# Fitting a nanobody to a DUF2007 domain

A leucine sits on one helix of the target, a DUF2007 domain-containing protein from Sphingobacteriia, offering a greasy side chain just a turn away from charged glutamates. Beside that helix, strands present a mix of polar and nonpolar groups.

The target sequence: MIKGWVKIYTSTDFFKSELVRQVLVDNEINAVILDKQGSPYKVLGYVEVYVQEVNEEKALGIITTNEL

The starting nanobody: EVQLVESGGGVVQPGGSLRLSCAASGFTISTNAMYWYRQAAGIERELIASIVRYGFTYYVDSVKGRFTISRDNSENTMYLQMNSLRAEDTGLYYCAKPEDRTQSLQAPPAELDYWGQGTLVTVSS

Predicted complex (target, then binder):
Amino acid sequence: MIKGWVKIYTSTDFFKSELVRQVLVDNEINAVILDKQGSPYKVLGYVEVYVQEVNEEKALGIITTNEL
Amino acid sequence: EVQLVESGGGVVQPGGSLRLSCAASGFTISTNAMYWYRQAAGIERELIASIVRYGFTYYVDSVKGRFTISRDNSENTMYLQMNSLRAEDTGLYYCAKPEDRTQSLQAPPAELDYWGQGTLVTVSS
Repeated sequence: MIKGWVKIYTSTDFFKSELVRQVLVDNEINAVILDKQGSPYKVLGYVEVYVQEVNEEKALGIITTNEL
Repeated sequence: EVQLVESGGGVVQPGGSLRLSCAASGFTISTNAMYWYRQAAGIERELIASIVRYGFTYYVDSVKGRFTISRDNSENTMYLQMNSLRAEDTGLYYCAKPEDRTQSLQAPPAELDYWGQGTLVTVSS
């Protein structure tokens, strides 16, 4: 967990999480992915998107408005 | 102590409606992300809808336009209004929350620490 950052999106599909990150960046919100899908024997895991804590509400609103 | 108690399930014909309740105690529902999950026989639990502290909501595509999540802060209770019910909506419905104050619209079951007992919804002709 990066200090001052909060998780606002989780998906098993990397492309869905990357789309969320791109939409947030397009709205001038810094967003980073934490990809937890690395296992030599399994690909089950989650791709998480984090934003700075101050942007939590705005980011969630953008995700909802864009039906993500 | 945190408790979640679901109610309102029952048997209904296709096209009918039900309203499920999730009565919460031990925490304030309005400041927590809250989730509805559904489990049909032989299938993994599926996230149906969520509502976060700020009032933003998520719905899985299969229920959009038919289901509405809401909450009543004075009753510390979350609701799921289910309209235009279909046979595939049959299942055990759970409310859930994480231990922390995470405000994610989607959450996998492994991140949800508190679950109610479930309320059964049967949609049959």

Residues are numbered sequentially along each chain, not by an antibody scheme. The binder's CDR2 loop meets the target helix around that leucine, Leu60, while CDR3 spans helix and strands. However believable they look, all the structures and binding effects here are computed, not measured.

Every swap is made in the binder, and each design is built from and compared with the best so far, called the working design.

## 1. Positions 56 and 103

The first design has leucine in place of Phe56, which lies against the target's Glu57, Leu60, Gly61 and Thr64, and aspartate in place of Gln103, which touches target Glu56.

The pair is predicted to be deleterious and is dropped. No reliable pose emerges, so explanations are tentative: leucine may cover less of the helix, and aspartate may repel Glu56.

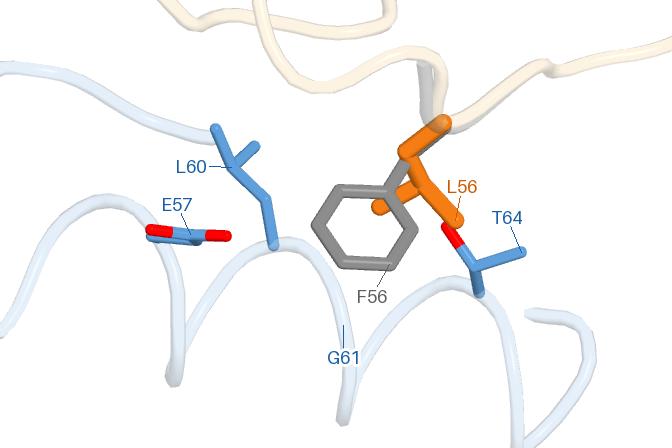
Leucine (new, orange) in place of Phe56 (old, gray), overlaid on the earlier pose, with target Glu57, Leu60, Gly61 and Thr64 in blue. Each close-up shows one of several predicted models, with close polar atoms joined by dashes; the text follows the consensus of the predictions, so the two can differ.

## 2. Positions 56 and 105

Arginine goes in place of Phe56 against the helix, and isoleucine in place of Leu105, which rests on the target's Leu60 and Ile63.

The calculation disfavors this design and cannot place it with confidence. Isoleucine branches closer to the backbone and might fit the nonpolar patch less well, but the swaps cannot be judged separately.

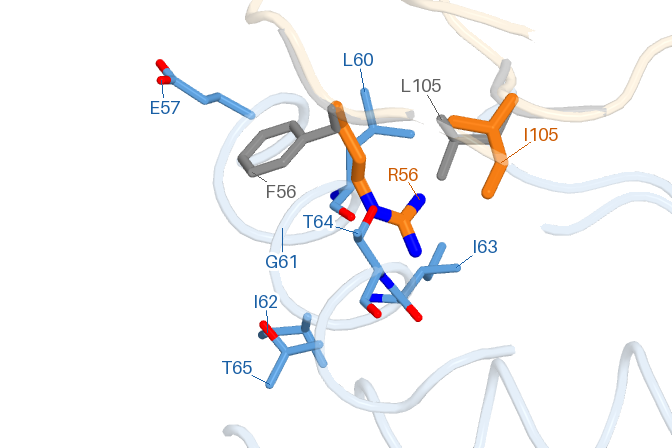
Arginine 56 and isoleucine 105, overlaid on the earlier pose, along the target helix from Glu57 to Thr65.

## 3. Positions 101 and 106

This design puts asparagine in place of Arg101, which has no consistent target partner, and isoleucine in place of Gln106, which grazes the target's Tyr9, Thr10 and Leu68.

The change is predicted to be harmful. Its pose is uncertain, and the sparse original contacts do not explain the loss.

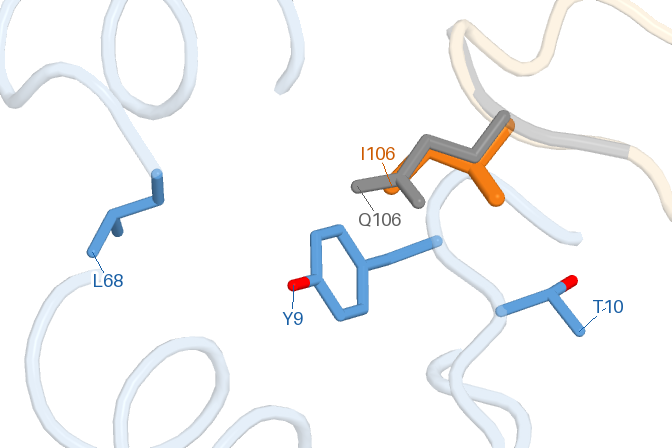
Isoleucine in place of Gln106, overlaid on the earlier pose, near target Tyr9, Thr10 and Leu68.

## 4. Positions 54 and 56

Lysine goes in place of Tyr54, which hydrogen-bonds to the target's Glu56 and leans on Glu56, Glu57 and Leu60. Further along the same helix face, arginine again stands in place of Phe56.

The result is predicted to be neutral, so the starting nanobody remains the working design. Lys54 only brushes the glutamates, while Arg56 forms a salt bridge with target Glu57 and lies against Leu60 and Gly61. Elsewhere, binder Asp100 gains a salt bridge to target Lys7, and binder Leu105 loses target Ile63. New charge pairs plausibly offset lost packing.

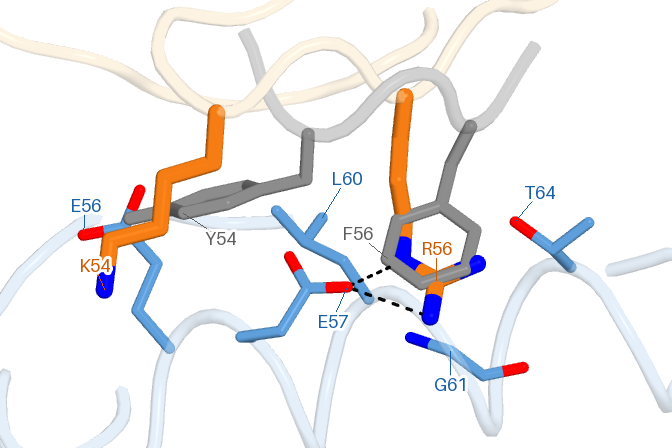
Lysine 54 and arginine 56 with target Glu56, Glu57, Leu60, Gly61 and Thr64.

## 5. Positions 52 and 54

Next comes tyrosine in place of Val52, which just reaches target Leu60, and isoleucine in place of Tyr54, the hydrogen-bond partner of target Glu56.

The modelled interface deteriorates, leaving no dependable pose. A large ring at 52 may crowd the helix, and isoleucine cannot supply tyrosine's hydrogen bond.

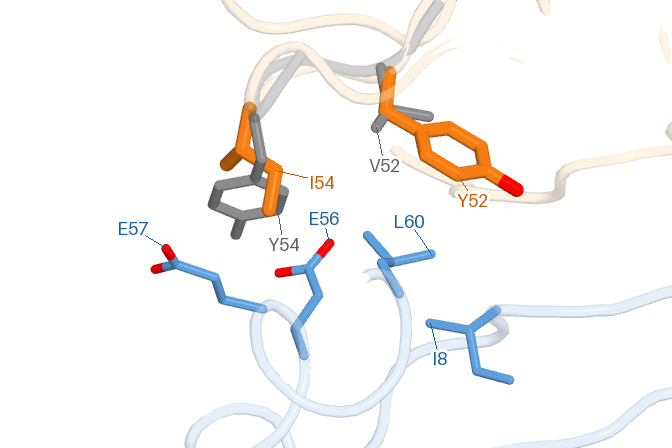
Tyrosine 52 and isoleucine 54 with target Ile8, Glu56, Glu57 and Leu60.

## 6. Positions 54 and 57

Phenylalanine in place of Tyr54 removes the hydroxyl from the ring beside target Glu56. It comes with isoleucine in place of Thr57, which skims target Thr64.

This pair is disfavored by the calculation. With the pose unresolved, the cost could lie with either swap, as each makes a polar group's position greasier.

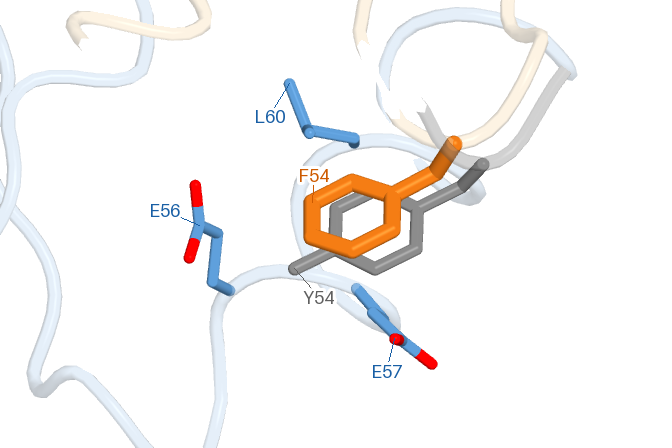
Phenylalanine in place of Tyr54, beside target Glu56, Glu57 and Leu60.

## 7. Positions 54 and 111

Arginine goes in place of Tyr54, next to the helix glutamates, and tryptophan in place of Glu111, which forms a salt bridge with the target's Lys7 but sits near its Glu48.

The prediction is deleterious, with no trustworthy pose. Since a positive residue at 54 is tolerated in design 4, the bulky tryptophan among polar neighbors is a reasonable, though unproven, suspect.

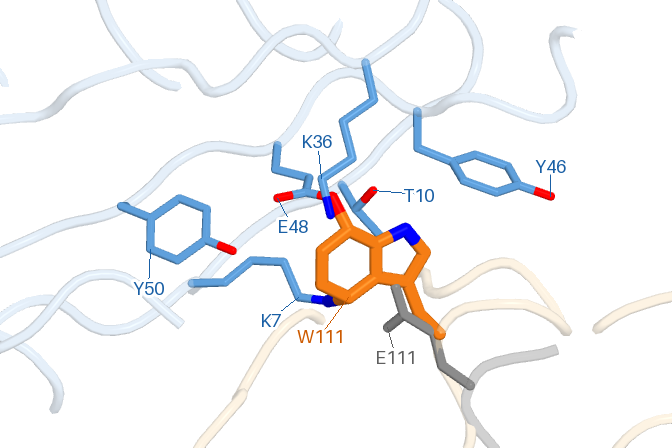
Tryptophan in place of Glu111, among target residues including Lys7, Thr10, Tyr46 and Glu48.

## 8. Positions 56 and 103

Leucine returns in place of the helix-facing Phe56, now with tyrosine in place of Gln103, the neighbor of target Glu56.

The combination is predicted to be harmful, and its placement is unclear. Sharing leucine with design 1 hints that it is a poor substitute for the ring, although both designs also lose Gln103.

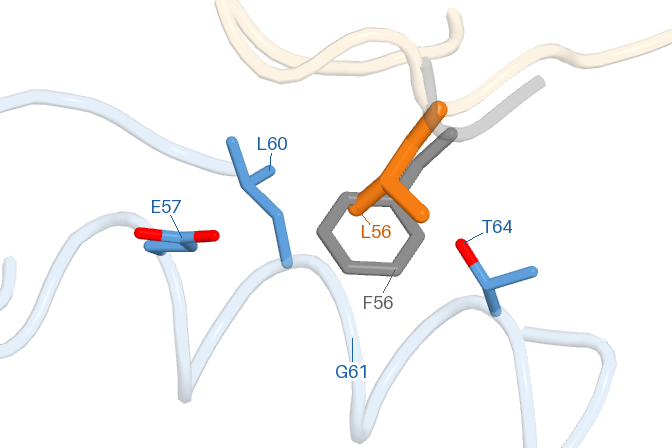
Leucine in place of Phe56, with target Glu57, Leu60, Gly61 and Thr64.

## 9. Positions 104 and 105

Valine goes in place of Ser104, which touches target Ile8, and tyrosine in place of Leu105, which sits on target Leu60 and Ile63.

The modelled interface improves greatly, and this becomes the working design. Val104 lies along the target strand from Lys7 to Thr10. Tyr105 keeps leucine's partners, reaches Thr64 and hydrogen-bonds to the backbone of Leu60. Binder Arg101 also gains a salt bridge to target Glu56, and binder Glu111 a hydrogen bond to target Thr10.

Valine's branched shape suits an extended backbone, and tyrosine offers a broad face with a polar tip. Together they probably seat CDR3 against both strand and helix.

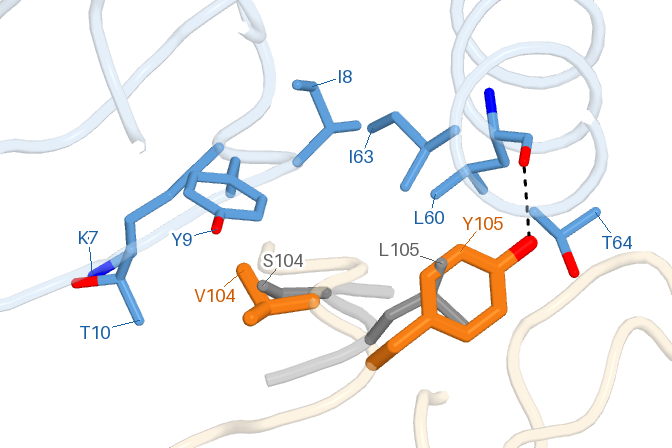
Valine 104 and tyrosine 105 with target Lys7 through Thr10, Leu60, Ile63 and Thr64.

## 10. Positions 54 and 111

This design has asparagine in place of Tyr54, which contacts target Glu56, Glu57 and Leu60, and glutamine in place of Glu111, which engages target Lys7 and Thr10 close to Glu48.

The pair is predicted to be beneficial, and both swaps join the working design. Gln111 hydrogen-bonds to Lys7, Thr10 and Glu48 and rests against target Tyr46, while Asn54 makes only glancing contact. Binder Tyr105 gains a hydrogen bond to target Thr64, though Arg101 loses its bridge to Glu56.

An amide can both donate and accept hydrogen bonds without repelling Glu48. That is a likely source of the gain, but Asn54 may contribute.

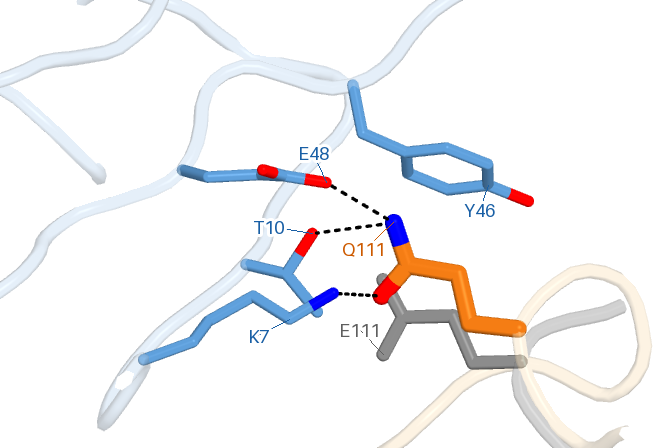
Glutamine in place of Glu111, with target Lys7, Thr10, Tyr46 and Glu48.

## 11. Positions 104 and 105

Tryptophan goes in place of Val104, now against target Lys7, Ile8 and Tyr9, and histidine in place of Tyr105, which contacts target Leu60, Ile63 and Thr64.

The calculation strongly disfavors the design and finds no convincing pose. Tryptophan may be too large to lie along the strand, and histidine too short and polar for the helix patch.

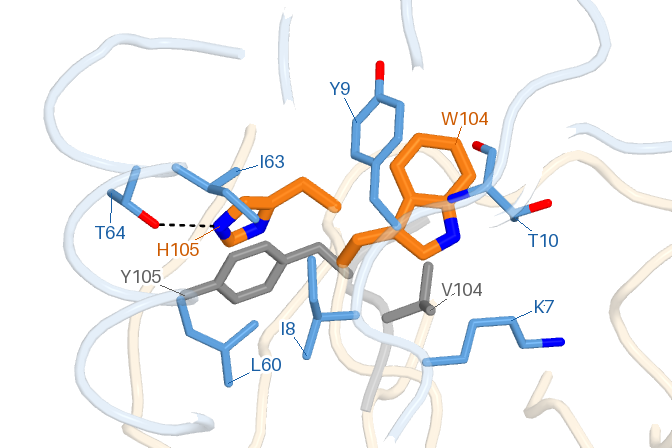
Tryptophan 104 and histidine 105 with target Lys7 through Thr10, Leu60, Ile63 and Thr64.

## 12. Positions 100 and 105

Here isoleucine stands in place of Asp100, which grazes target Lys7, and phenylalanine in place of Tyr105, which hydrogen-bonds to the target's Thr64 and Leu60 backbone.

The swaps are predicted to be harmful and are not kept. Phe105 still covers Leu60 and Ile63 but makes neither hydrogen bond, and Ile100 touches target Met1. This suggests that the tyrosine hydroxyl matters, although the swap at 100 could share the cost.

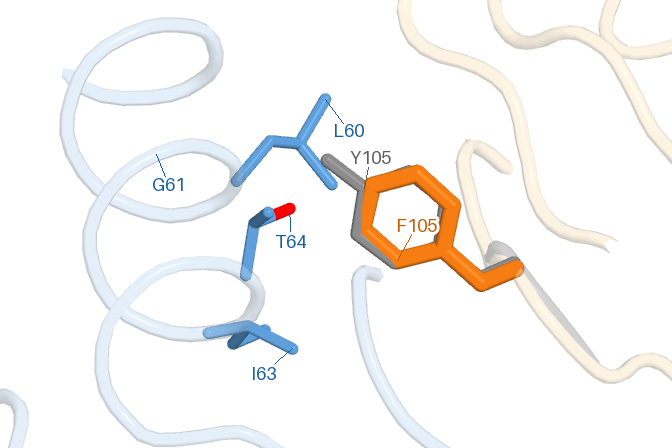
Phenylalanine in place of Tyr105, with target Leu60, Gly61, Ile63 and Thr64.

## 13. Positions 53 and 111

Tyrosine goes in place of Arg53, which forms a salt bridge with target Glu56. Glutamate returns in place of Gln111, the partner of target Lys7, Thr10 and Glu48.

The modelled interface deteriorates sharply, and no pose is secure. Glutamate at 111 is compatible with a well-defined interface in design 9, so the lost arginine bridge probably adds to any repulsion from Glu48.

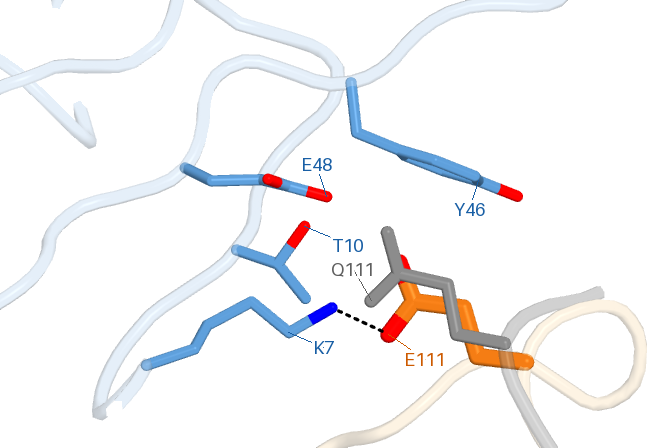
Glutamate in place of Gln111, with target Lys7, Thr10, Tyr46 and Glu48.

## 14. Positions 101 and 102

This design puts tyrosine in place of Arg101, now paired with target Glu53, and aspartate in place of Thr102, which leans on target Lys7.

It is predicted to be highly deleterious. The binder adopts a different pose, with Tyr101 against target Ile2 and Leu34 and Asp102 lacking a stable partner. A more negative loop may be a poor match for the acidic helix.

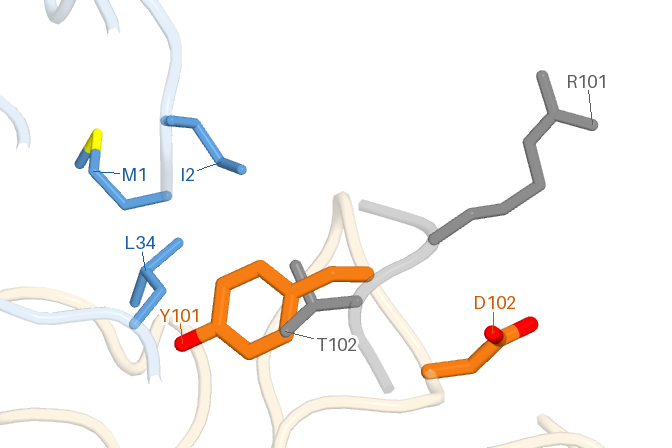
Tyrosine 101 and aspartate 102, with the old binder overlaid on the new pose, and target Met1, Ile2 and Leu34.

## 15. Positions 101 and 105

Lysine goes in place of Arg101, opposite target Glu53, and asparagine in place of Tyr105, which spans target Leu60, Ile63 and Thr64.

The pair is heavily disfavored by the calculation. The pose shifts, and although Lys101 preserves the salt bridge, Asn105 scarcely reaches Ile63 and Thr64. Losing tyrosine's packing and hydrogen bonds is therefore the likelier cause.

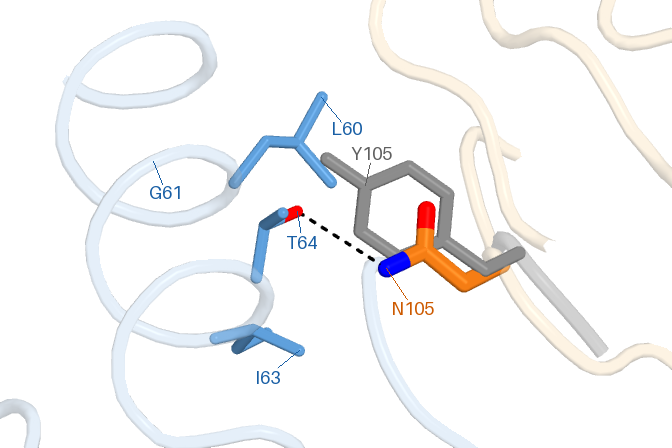
Asparagine in place of Tyr105, with target Leu60, Gly61, Ile63 and Thr64.

## 16. Positions 101 and 103

Valine stands in place of Arg101, the partner of target Glu53, and tyrosine in place of Gln103, which now touches target Val6 and Glu56 and makes a backbone-to-backbone hydrogen bond with Lys7.

The change is predicted to be very harmful, and the binder cannot be placed reliably. Valine cannot form the salt bridge, and a ring at 103 might disturb the backbone pairing.

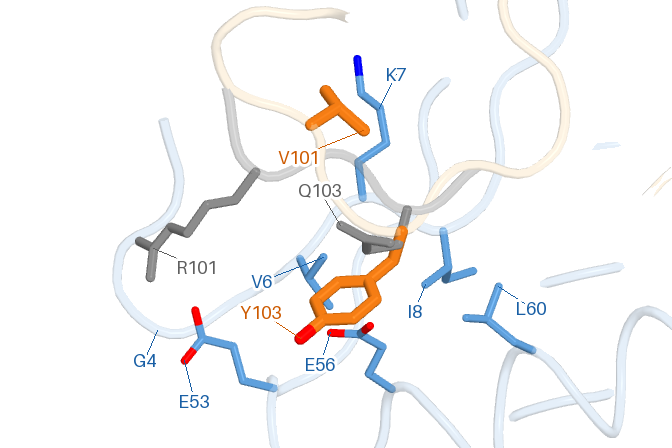
Valine 101 and tyrosine 103, overlaid on the earlier pose, near target Val6, Lys7, Glu53 and Glu56.

## 17. Positions 100 and 108

Lysine goes in place of Asp100, in light contact with target Lys7, and asparagine in place of Pro108, which nestles against target Thr10 and Tyr46.

The modelled interface deteriorates badly, with no clear pose. The new lysine may repel Lys7, while removing proline could cost both packing and loop rigidity.

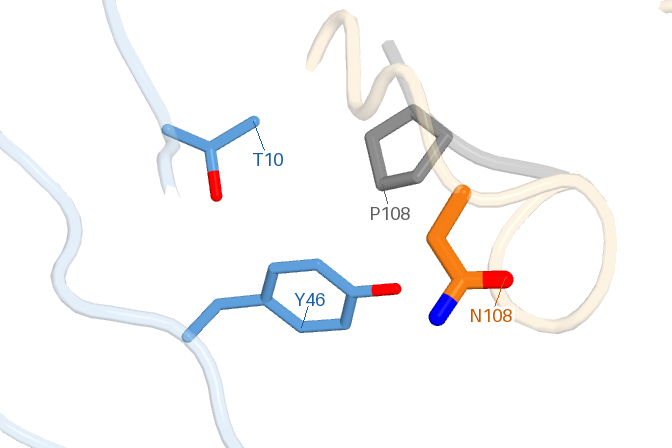
Asparagine in place of Pro108, overlaid on the earlier pose, with target Thr10 and Tyr46.

## 18. Positions 103 and 105

Tryptophan goes in place of Gln103, beside target Val6, Lys7 and Glu56, and threonine in place of Tyr105, over target Leu60, Ile63 and Thr64.

The calculation strongly disfavors this pair and leaves its pose in doubt. Threonine has a hydroxyl but probably lacks the reach to imitate tyrosine, and tryptophan may crowd the strand.

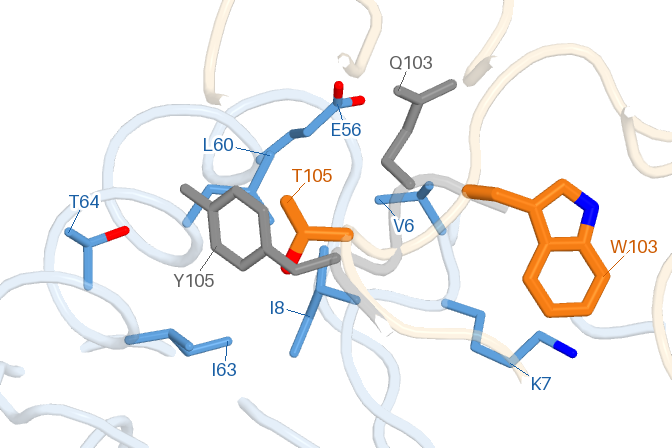
Tryptophan 103 and threonine 105, overlaid on the earlier pose, near target Val6, Lys7, Glu56, Leu60, Ile63 and Thr64.

## What this target wants

The best overall is design 10, which carries Asn54, Val104, Tyr105 and Gln111. Its interface is modelled with confidence and is predicted to be far better than the starting one.

Its sequence: EVQLVESGGGVVQPGGSLRLSCAASGFTISTNAMYWYRQAAGIERELIASIVRNGFTYYVDSVKGRFTISRDNSENTMYLQMNSLRAEDTGLYYCAKPEDRTQVYQAPPAQLDYWGQGTLVTVSS

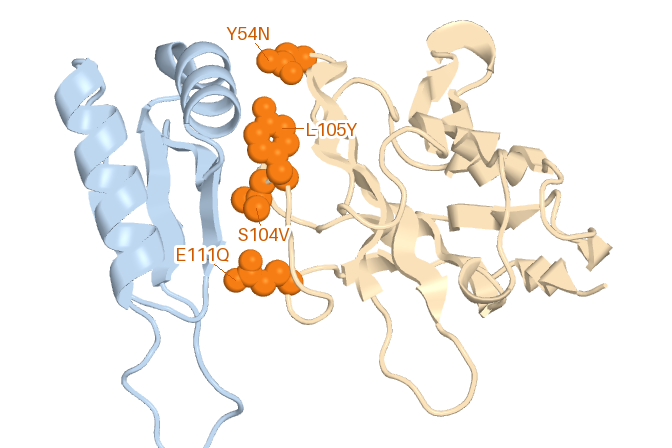
The final complex, with the target pale blue, the binder pale orange and side chains that differ from the start as orange spheres.

The predictions favor a CDR3 that holds strand and helix together. Along the strand, that means a compact nonpolar residue at binder position 104, with the backbone of Gln103 paired to target Lys7. On the helix, it means tyrosine at 105, covering target Leu60 and Ile63 while hydrogen-bonding to Thr64 and the Leu60 backbone. Between the target's oppositely charged Lys7 and Glu48, the favored design places a neutral amide at 111.

Around this core, the binder's Arg53 and Arg101 meet target Glu56 and Glu53, Phe56 covers part of the helix, and Pro108 rests on target Thr10 and Tyr46. Position 54 appears not to need a ring.

Because the swaps come in pairs, each single-position lesson is an inference. Still, the predictions argue against shortening Tyr105 or removing its hydroxyl, putting bulky rings at 103, 104 or 111, and giving up the positive charges that face the acidic helix.